Client: The target is hemerythrin from Sulfolobaceae: MYFVTKITQIVNDTTRLLLFEHAVLRIRLPLILKLKDEEKLNEFEKLHDFVVNSHAKVEDIVVFPLVEKKIVDPYSHDHLLIKKYGDGILKDRRMDWIERYIKTVLDHNKGEEEKVFPTLKQEISLEPSIRIIKEFGNEKYYYITGLEVP

The starting minibinder is: MLSLKEILKLFEEILDKALKKGDYISIKGAILGVANFAKENFSEEELKEIKKEGISIKEVIDEVKEFLDDPDKLEKKVKELKKRLKKLKKQ

Here is the predicted structure of the unmutated complex.
Amino acid sequence: MYFVTKITQIVNDTTRLLLFEHAVLRIRLPLILKLKDEEKLNEFEKLHDFVVNSHAKVEDIVVFPLVEKKIVDPYSHDHLLIKKYGDGILKDRRMDWIERYIKTVLDHNKGEEEKVFPTLKQEISLEPSIRIIKEFGNEKYYYITGLEVP
Amino acid sequence: MLSLKEILKLFEEILDKALKKGDYISIKGAILGVANFAKENFSEEELKEIKKEGISIKEVIDEVKEFLDDPDKLEKKVKELKKRLKKLKKQ
Repeated sequence: MYFVTKITQIVNDTTRLLLFEHAVLRIRLPLILKLKDEEKLNEFEKLHDFVVNSHAKVEDIVVFPLVEKKIVDPYSHDHLLIKKYGDGILKDRRMDWIERYIKTVLDHNKGEEEKVFPTLKQEISLEPSIRIIKEFGNEKYYYITGLEVP
Repeated sequence: MLSLKEILKLFEEILDKALKKGDYISIKGAILGVANFAKENFSEEELKEIKKEGISIKEVIDEVKEFLDDPDKLEKKVKELKKRLKKLKKQ
């Protein structure tokens, strides 16, 4: 019998959800480099889609509005850069640029952990974040994280 | 074909850093991340070869998932797993 792990079994608020997702990315992004050719690009596309359309979207919509603008602006800008960079890699099939993309995302995530998330004064409900994840797609989210969306 | 030893090396390094910080969210993310990567990117034939080397990715997942809700037991189980991973890296 499969044990299905639900989001609410792992985390109880949006900030912890995002920290969990950072940890997933910290292992899954470097593993892209261990795949060959077409599989590498396919895996990159899936991870980039998650980074932009699930993870960063939750940050942009749910978390960043609660953070002082001066603190969050560099990280909001990073989201635009990460999107352009990854889209460019996919358009031009620049597999040789994937490693720098990975470093950019992981450094950005570390910056959020050090400079943004500690400024949050209250726990943030999972509900709006789950709505964004459902819009992204429950099966796509499960592919990346192993978590079932309630 | 992916090298199991390279995946396990990265996994062990991430677990080691997270254990030293007591960062249980990072431990959970690493476990579920590597589990899902392996599930989606290894064929059944590749999984059989990995099992012959003494580690089943499914067994690793099952052993640690049981303790996701218990930080003390999770920490003990992850330390045991780390020792197993180091042993296999030398083969």

Consultant: Every structure and binding outcome here is a prediction, with no experiment behind it.

Client: The first design changes the binder's alanine 30 to tryptophan and asparagine 41 to glycine. Ala30 grazes the target's Ala23 and Ile27, and Asn41 rests on its Leu35. Should I expect binding to stay intact or change?

Consultant: Expect a large change for the worse, with no reliable pose. Tryptophan may not fit, and glycine may loosen the second helix.

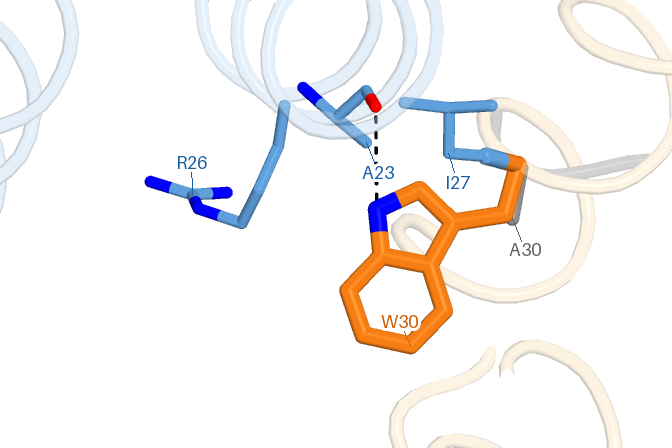
Alanine 30 to tryptophan near Ala23, Arg26 and Ile27, with the old side chain gray, the new one orange and target residues blue. Each close-up shows one of several predicted models, with close polar atoms joined by dashes; the text goes by what most predictions agree on, which may be fewer bonds.

Client: Take glutamate 6 to proline, phenylalanine 37 to tyrosine and leucine 68 to threonine. On the target, Glu6 forms a salt bridge with Lys34, Phe37 touches Leu31, Leu35 and Glu43, and Leu68 meets Ile10. Is this predicted to outperform the start?

Consultant: No, it falls far short, and its placement is uncertain. Proline could disrupt the first helix, while the other replacements add polarity to hydrophobic contacts.

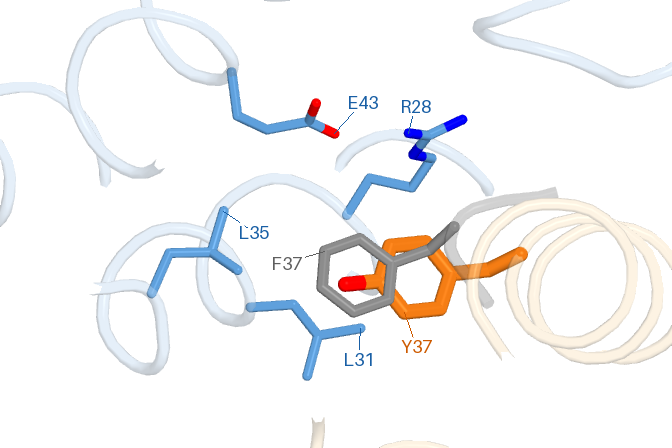
Phenylalanine 37 to tyrosine beside the target's Leu31, Leu35 and Glu43.

Client: Which way does affinity move with phenylalanine 11 to methionine and phenylalanine 37 to aspartate? Phe11 lies against the target's Ile27, Phe37 against Leu31 and Leu35.

Consultant: Sharply downward in the prediction, with no settled pose. Aspartate plausibly suits those leucines poorly and repels the target's Glu43, though methionine may contribute.

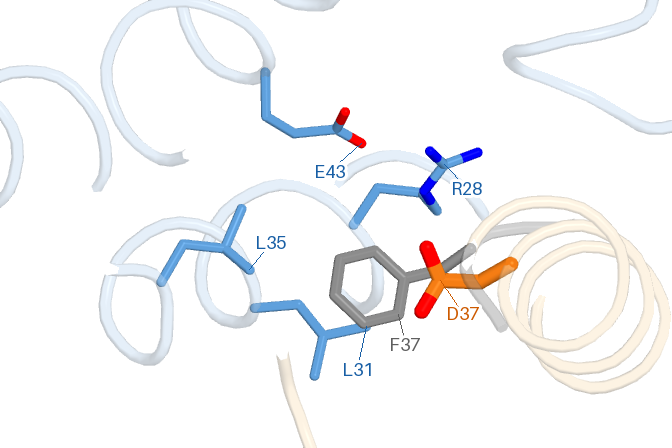
Phenylalanine 37 to aspartate near the target's Leu31, Leu35 and Glu43.

Client: Would lysine 28 to leucine, asparagine 41 to isoleucine and lysine 65 to glutamine make binding worse or better? The originals meet the target's Ile10, Leu35 and, faintly, Phe3 and Thr5, respectively.

Consultant: Much worse, as modelled. No dependable complex emerges, and the old contacts don't explain why.

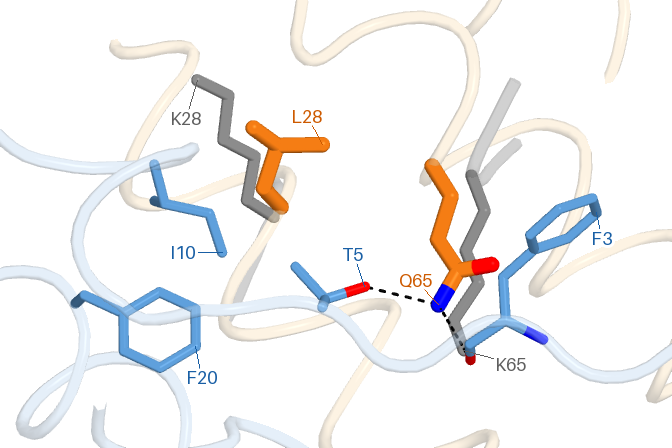
Lysine 65 to glutamine and lysine 28 to leucine, with the target's Phe3, Thr5, Ile10 and Phe20.

Client: Do glutamate 6 to leucine, phenylalanine 11 to tyrosine and lysine 39 to arginine strengthen or weaken the complex? Glu6 pairs with the target's Lys34, Phe11 contacts Ile27, and Lys39 brushes Tyr142.

Consultant: They greatly weaken the predicted complex, leaving its arrangement unresolved. Leucine cannot form the salt bridge, and tyrosine's hydroxyl may sit badly by Ile27.

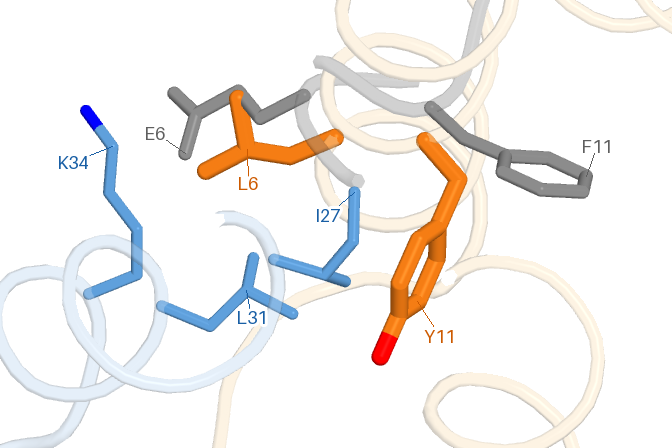
Glutamate 6 to leucine and phenylalanine 11 to tyrosine, with the target's Ile27, Leu31 and Lys34.

Client: Suppose glutamate 6 to leucine comes with glutamate 40 to aspartate. The glutamates touch the target's Lys34 and Tyr143, respectively. Should I expect a change?

Consultant: Yes, a steep decline, with no trustworthy pose. Leu6 is a suspect again, but the shorter aspartate might also lose reach to Tyr143.

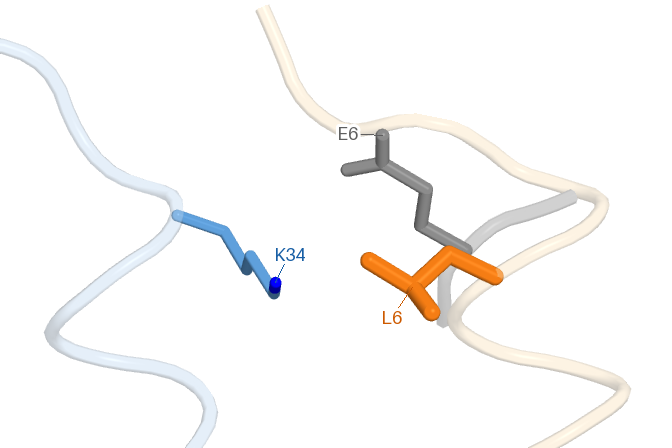
Glutamate 6 to leucine beside the target's Lys34.

Client: Consider isoleucine 7 to valine, asparagine 36 to methionine and lysine 65 to valine. Ile7 touches the target's Leu31, Asn36 hydrogen-bonds to its backbone at Tyr142 and Tyr143, and Lys65 skims Phe3 and Thr5. Does this beat the start?

Consultant: Yes, by a wide predicted margin, and all three carry forward into the working design. On the target, Val7 keeps Leu31, Met36 nestles against Phe3, Tyr142, Tyr143 and Gly146, and Val65 meets Phe3. Covering this aromatic patch with nonpolar side chains may outweigh the lost hydrogen bonding, though no replacement earns the credit alone.

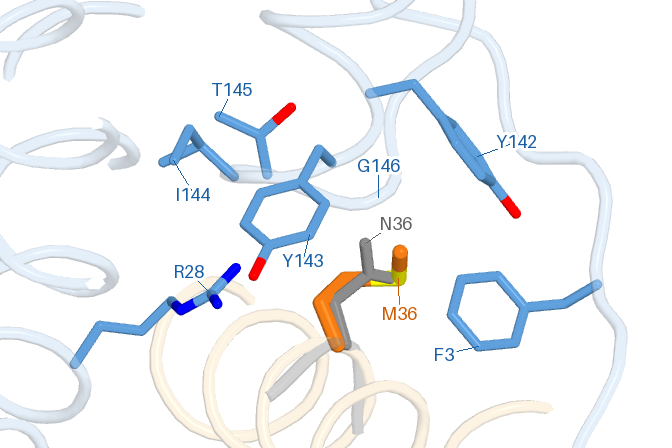
Asparagine 36 to methionine among the target's Phe3, Tyr142, Tyr143 and Gly146.

Client: Predict the shift for leucine 10 to phenylalanine and valine 34 to methionine. Leu10 sits on the target's Ile27, Pro30 and Leu31, and Val34 on Ile27.

Consultant: Upward; affinity likely rises, and both join the working design. Phe10 keeps those partners, while Met34 reaches Leu31 as well as Ile27. The larger side chains probably cover this hydrophobic stretch more fully. The gain comes despite the binder's Glu6 losing its salt bridge.

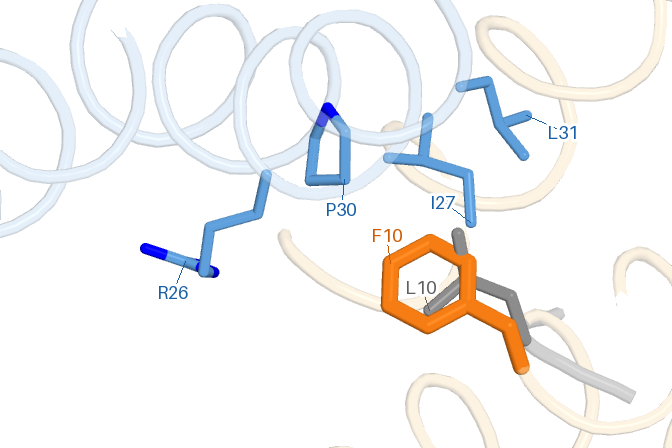
Leucine 10 to phenylalanine against the target's Ile27, Pro30 and Leu31.

Client: Would phenylalanine 10 to tryptophan, phenylalanine 11 to tryptophan and phenylalanine 37 to tyrosine be worse or better? Together these rings cover the target's Ile27, Pro30, Leu31, Lys34 and Leu35.

Consultant: Far worse than the working design, by prediction. Trp10 and Tyr37 hydrogen-bond to the target's backbone at Arg26 and Leu31, respectively. But Trp10 leaves Ile27 and Leu31, Trp11 hardly reaches Ile27, and Tyr37 leaves Lys34 and Leu35. The new bonds apparently cannot repay the lost packing.

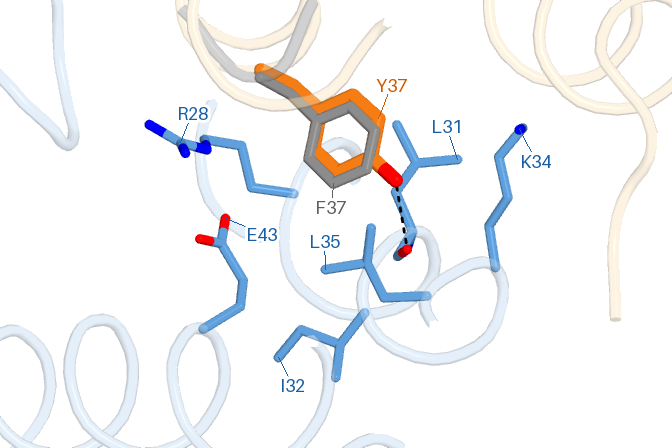
Phenylalanine 37 to tyrosine near the target's Arg28, Leu31, Lys34 and Leu35.

Client: Do leucine 2 to isoleucine, phenylalanine 10 to leucine and methionine 34 to valine strengthen or weaken the complex? Leu2 touches the target's Lys34; the others share Ile27 and Leu31, with Phe10 also on Pro30.

Consultant: They weaken it in the model. Ile2 holds its contact, but Leu10 keeps only the target's Leu31, and Val34 only Ile27. This largely undoes the last gain, supporting the value of the larger pair.

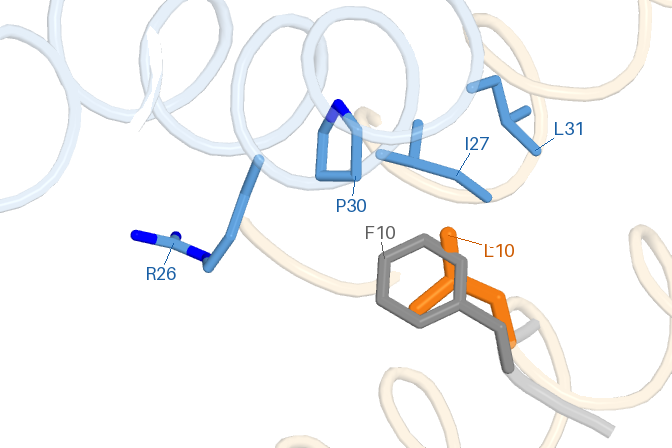
Phenylalanine 10 to leucine beside the target's Ile27, Pro30 and Leu31.

Client: Should I expect binding to stay intact with lysine 28 to arginine and glutamate 40 to asparagine? Lys28 now leans on the target's Phe20, and Glu40 on Tyr143.

Consultant: Expect it to worsen. Arg28 moves to the target's Ile10, and Asn40 adds a hydrogen bond to Tyr143's backbone. The binder's Met34 loses Leu31, so a shift in packing may be the cost.

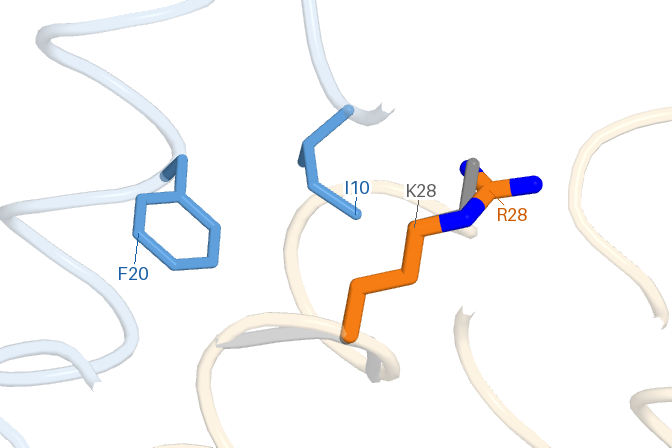
Lysine 28 to arginine with the target's Ile10 and Phe20.

Client: Pair lysine 28 to arginine with asparagine 41 to phenylalanine. Lys28 contacts the target's Phe20; Asn41 touches Leu35 and now hydrogen-bonds to Glu43. Does this outperform the working design?

Consultant: No, it is predicted to trail badly, with no convincing pose. Arg28 appeared in a milder loss, so suspicion leans toward Phe41, which is bulky and cannot make that hydrogen bond.

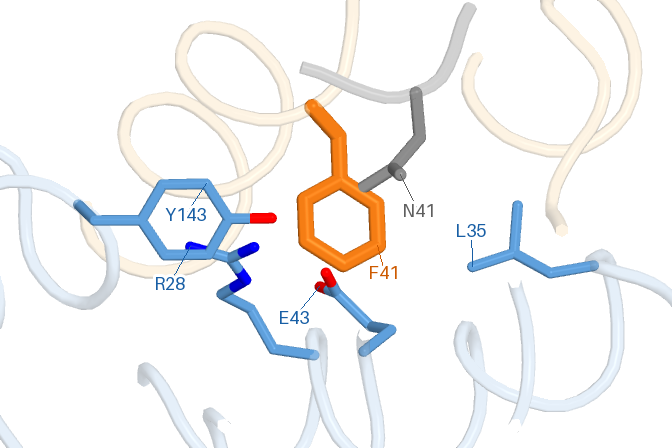
Asparagine 41 to phenylalanine, laid onto the earlier design's pose, near the target's Leu35 and Glu43.

Client: Where does affinity go with asparagine 41 to alanine, phenylalanine 42 to histidine and isoleucine 61 to valine? Asn41 meets the target's Leu35 and Glu43, Phe42 its Lys34, and Ile61 its Phe3.

Consultant: It likely drops a long way. None of the new residues keeps a stable contact with the target, perhaps because smaller side chains leave gaps.

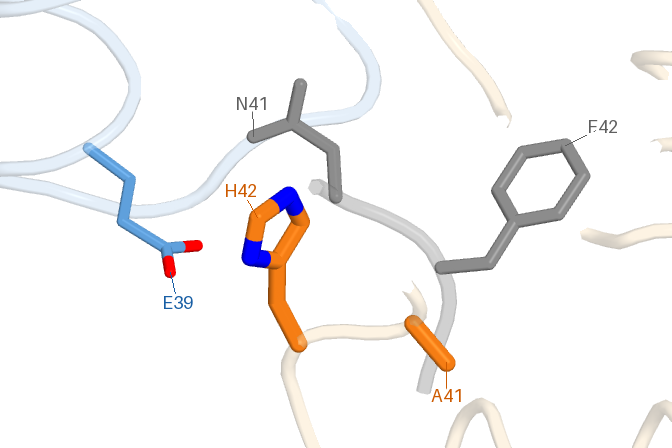
Asparagine 41 to alanine and phenylalanine 42 to histidine, with the old binder laid onto the new pose and the target's Glu39.

Client: Would glycine 33 to tryptophan with isoleucine 61 to valine be worse or better? Gly33 lightly touches the target's Val24, Ile27 and Arg28, while Ile61 rests on Phe3.

Consultant: Much worse in the prediction, with no firm placement. Glycine probably lets the second helix approach more closely than tryptophan can, although Val61 also appeared in the previous loss.

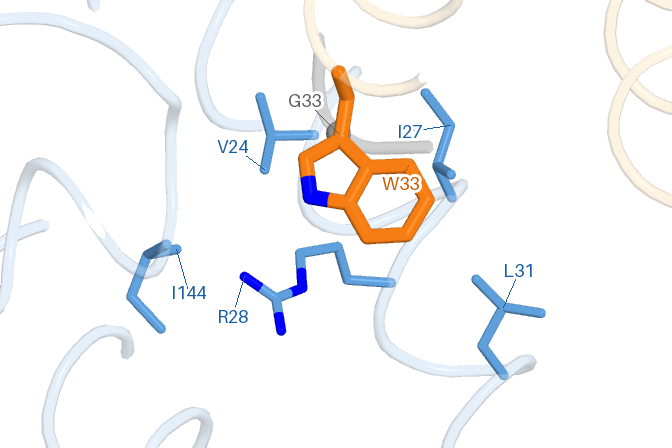
Glycine 33 to tryptophan among the target's Val24, Ile27 and Arg28.

Client: Does phenylalanine 11 to isoleucine with glycine 33 to tyrosine strengthen or weaken the complex? Both originals face the target's Ile27, glycine only lightly.

Consultant: It severely weakens the modelled complex, and the pose is doubtful. Another ring at position 33 may be crowding the target, but losing Phe11 could matter too.

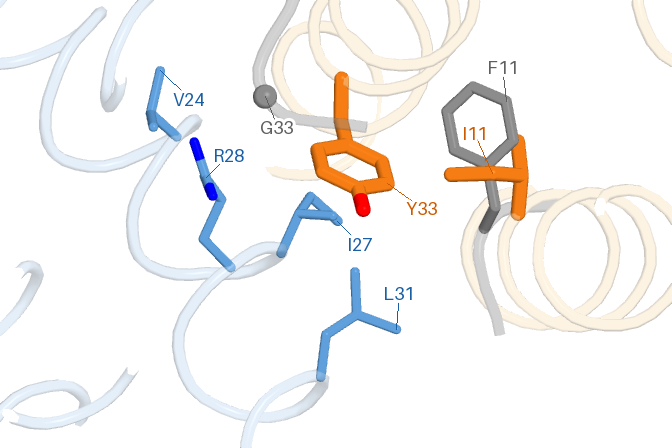
Glycine 33 to tyrosine and phenylalanine 11 to isoleucine, with the target's Val24, Ile27, Arg28 and Leu31.

Client: Should I expect a change from phenylalanine 37 to isoleucine and leucine 68 to tyrosine? Phe37 spans the target's Leu31, Lys34 and Leu35; Leu68 touches Gln9 and Ile10.

Consultant: Yes, a large predicted loss, without a credible pose. Isoleucine is hydrophobic but may lack the ring's breadth; tyrosine's part is unclear.

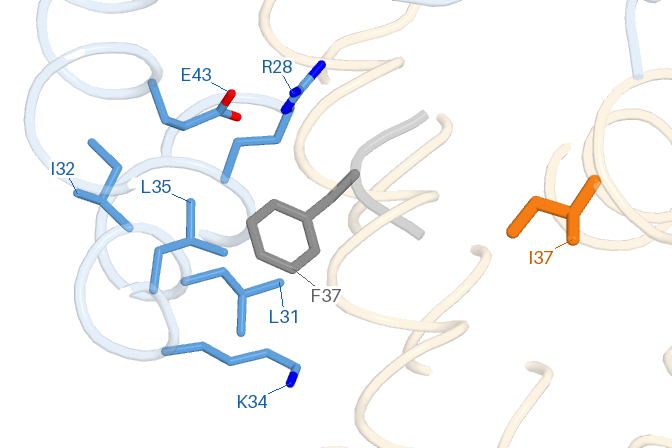
Phenylalanine 37 to isoleucine, laid onto the earlier design's pose, by the target's Leu31, Lys34 and Leu35.

Client: Take methionine 34 to leucine, lysine 58 to arginine and leucine 68 to tyrosine. On the target, Met34 contacts Ile27 and Leu31, Lys58 contacts Met1, and Leu68 contacts Gln9 and Ile10. Does this beat the working design?

Consultant: No, it is predicted to underperform. Leu34 only grazes its partners, Arg58 switches to the target's Tyr2, and Tyr68 keeps just Gln9. Thinner hydrophobic packing may be responsible. Since Tyr68 permits a pose here, Ile37 looks the likelier cause of the previous collapse.

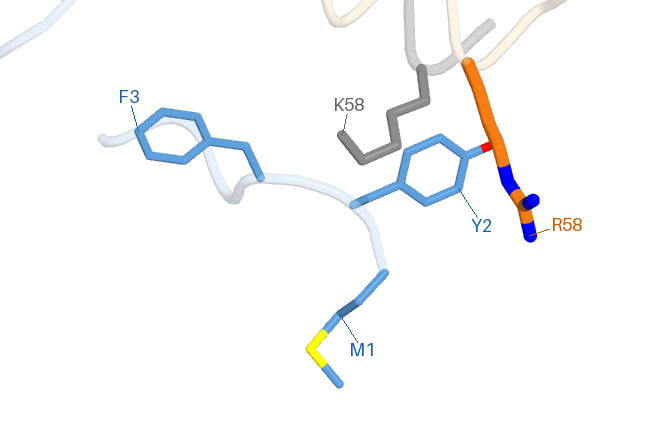
Lysine 58 to arginine near the target's Met1, Tyr2 and Phe3.

Client: Predict the shift for phenylalanine 10 to leucine with glutamate 40 to leucine. Phe10 covers the target's Ile27, Pro30 and Leu31, and Glu40 lies on Tyr143.

Consultant: Steeply downward in the model, with no assured pose. Leu10 featured in a smaller loss earlier, hinting that leucine suits position 40 poorly, though its companions differed.

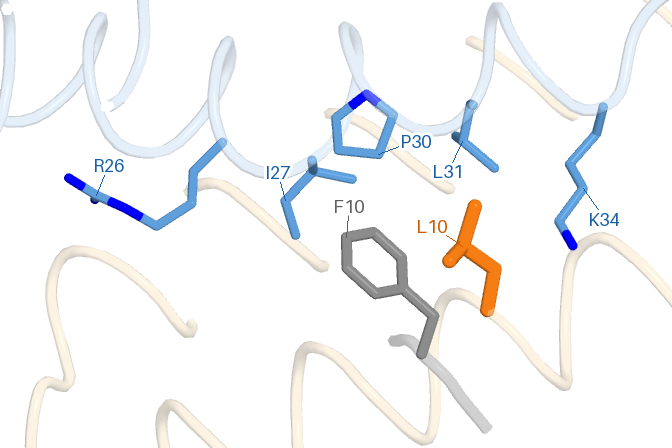
Phenylalanine 10 to leucine near the target's Ile27, Pro30 and Leu31.

Client: Which design comes out best overall?

Consultant: The eighth, carrying Val7, Phe10, Met34, Met36 and Val65. Its interface is modelled confidently, and its predicted binding is far better than the start's: MLSLKEVLKFFEEILDKALKKGDYISIKGAILGMAMFAKENFSEEELKEIKKEGISIKEVIDEVVEFLDDPDKLEKKVKELKKRLKKLKKQ

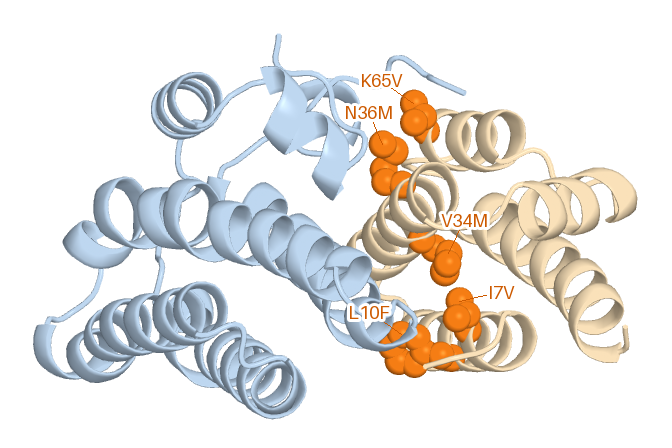
The whole final complex, with the target pale blue, the binder pale orange and side chains that differ from the start as orange spheres.

Client: What does this target want from a binder?

Consultant: The predictions favor close hydrophobic packing on two patches. The target's stretch from Ile27 to Leu35 suits phenylalanines at binder positions 10, 11 and 37, with Met34 and Val7 alongside. Its aromatic patch around Phe3, Tyr142 and Tyr143 suits flexible Met36, with nonpolar Ile61 and Val65 nearby.

They also favor keeping the binder small at 30 and 33, and polar at Glu40 and Asn41, the latter hydrogen-bonding to the target's Glu43. Avoid bulky rings where the helices come close, charge at 37, and trading packing for hydrogen bonds. Because the replacements came in groups, each preference remains an inference.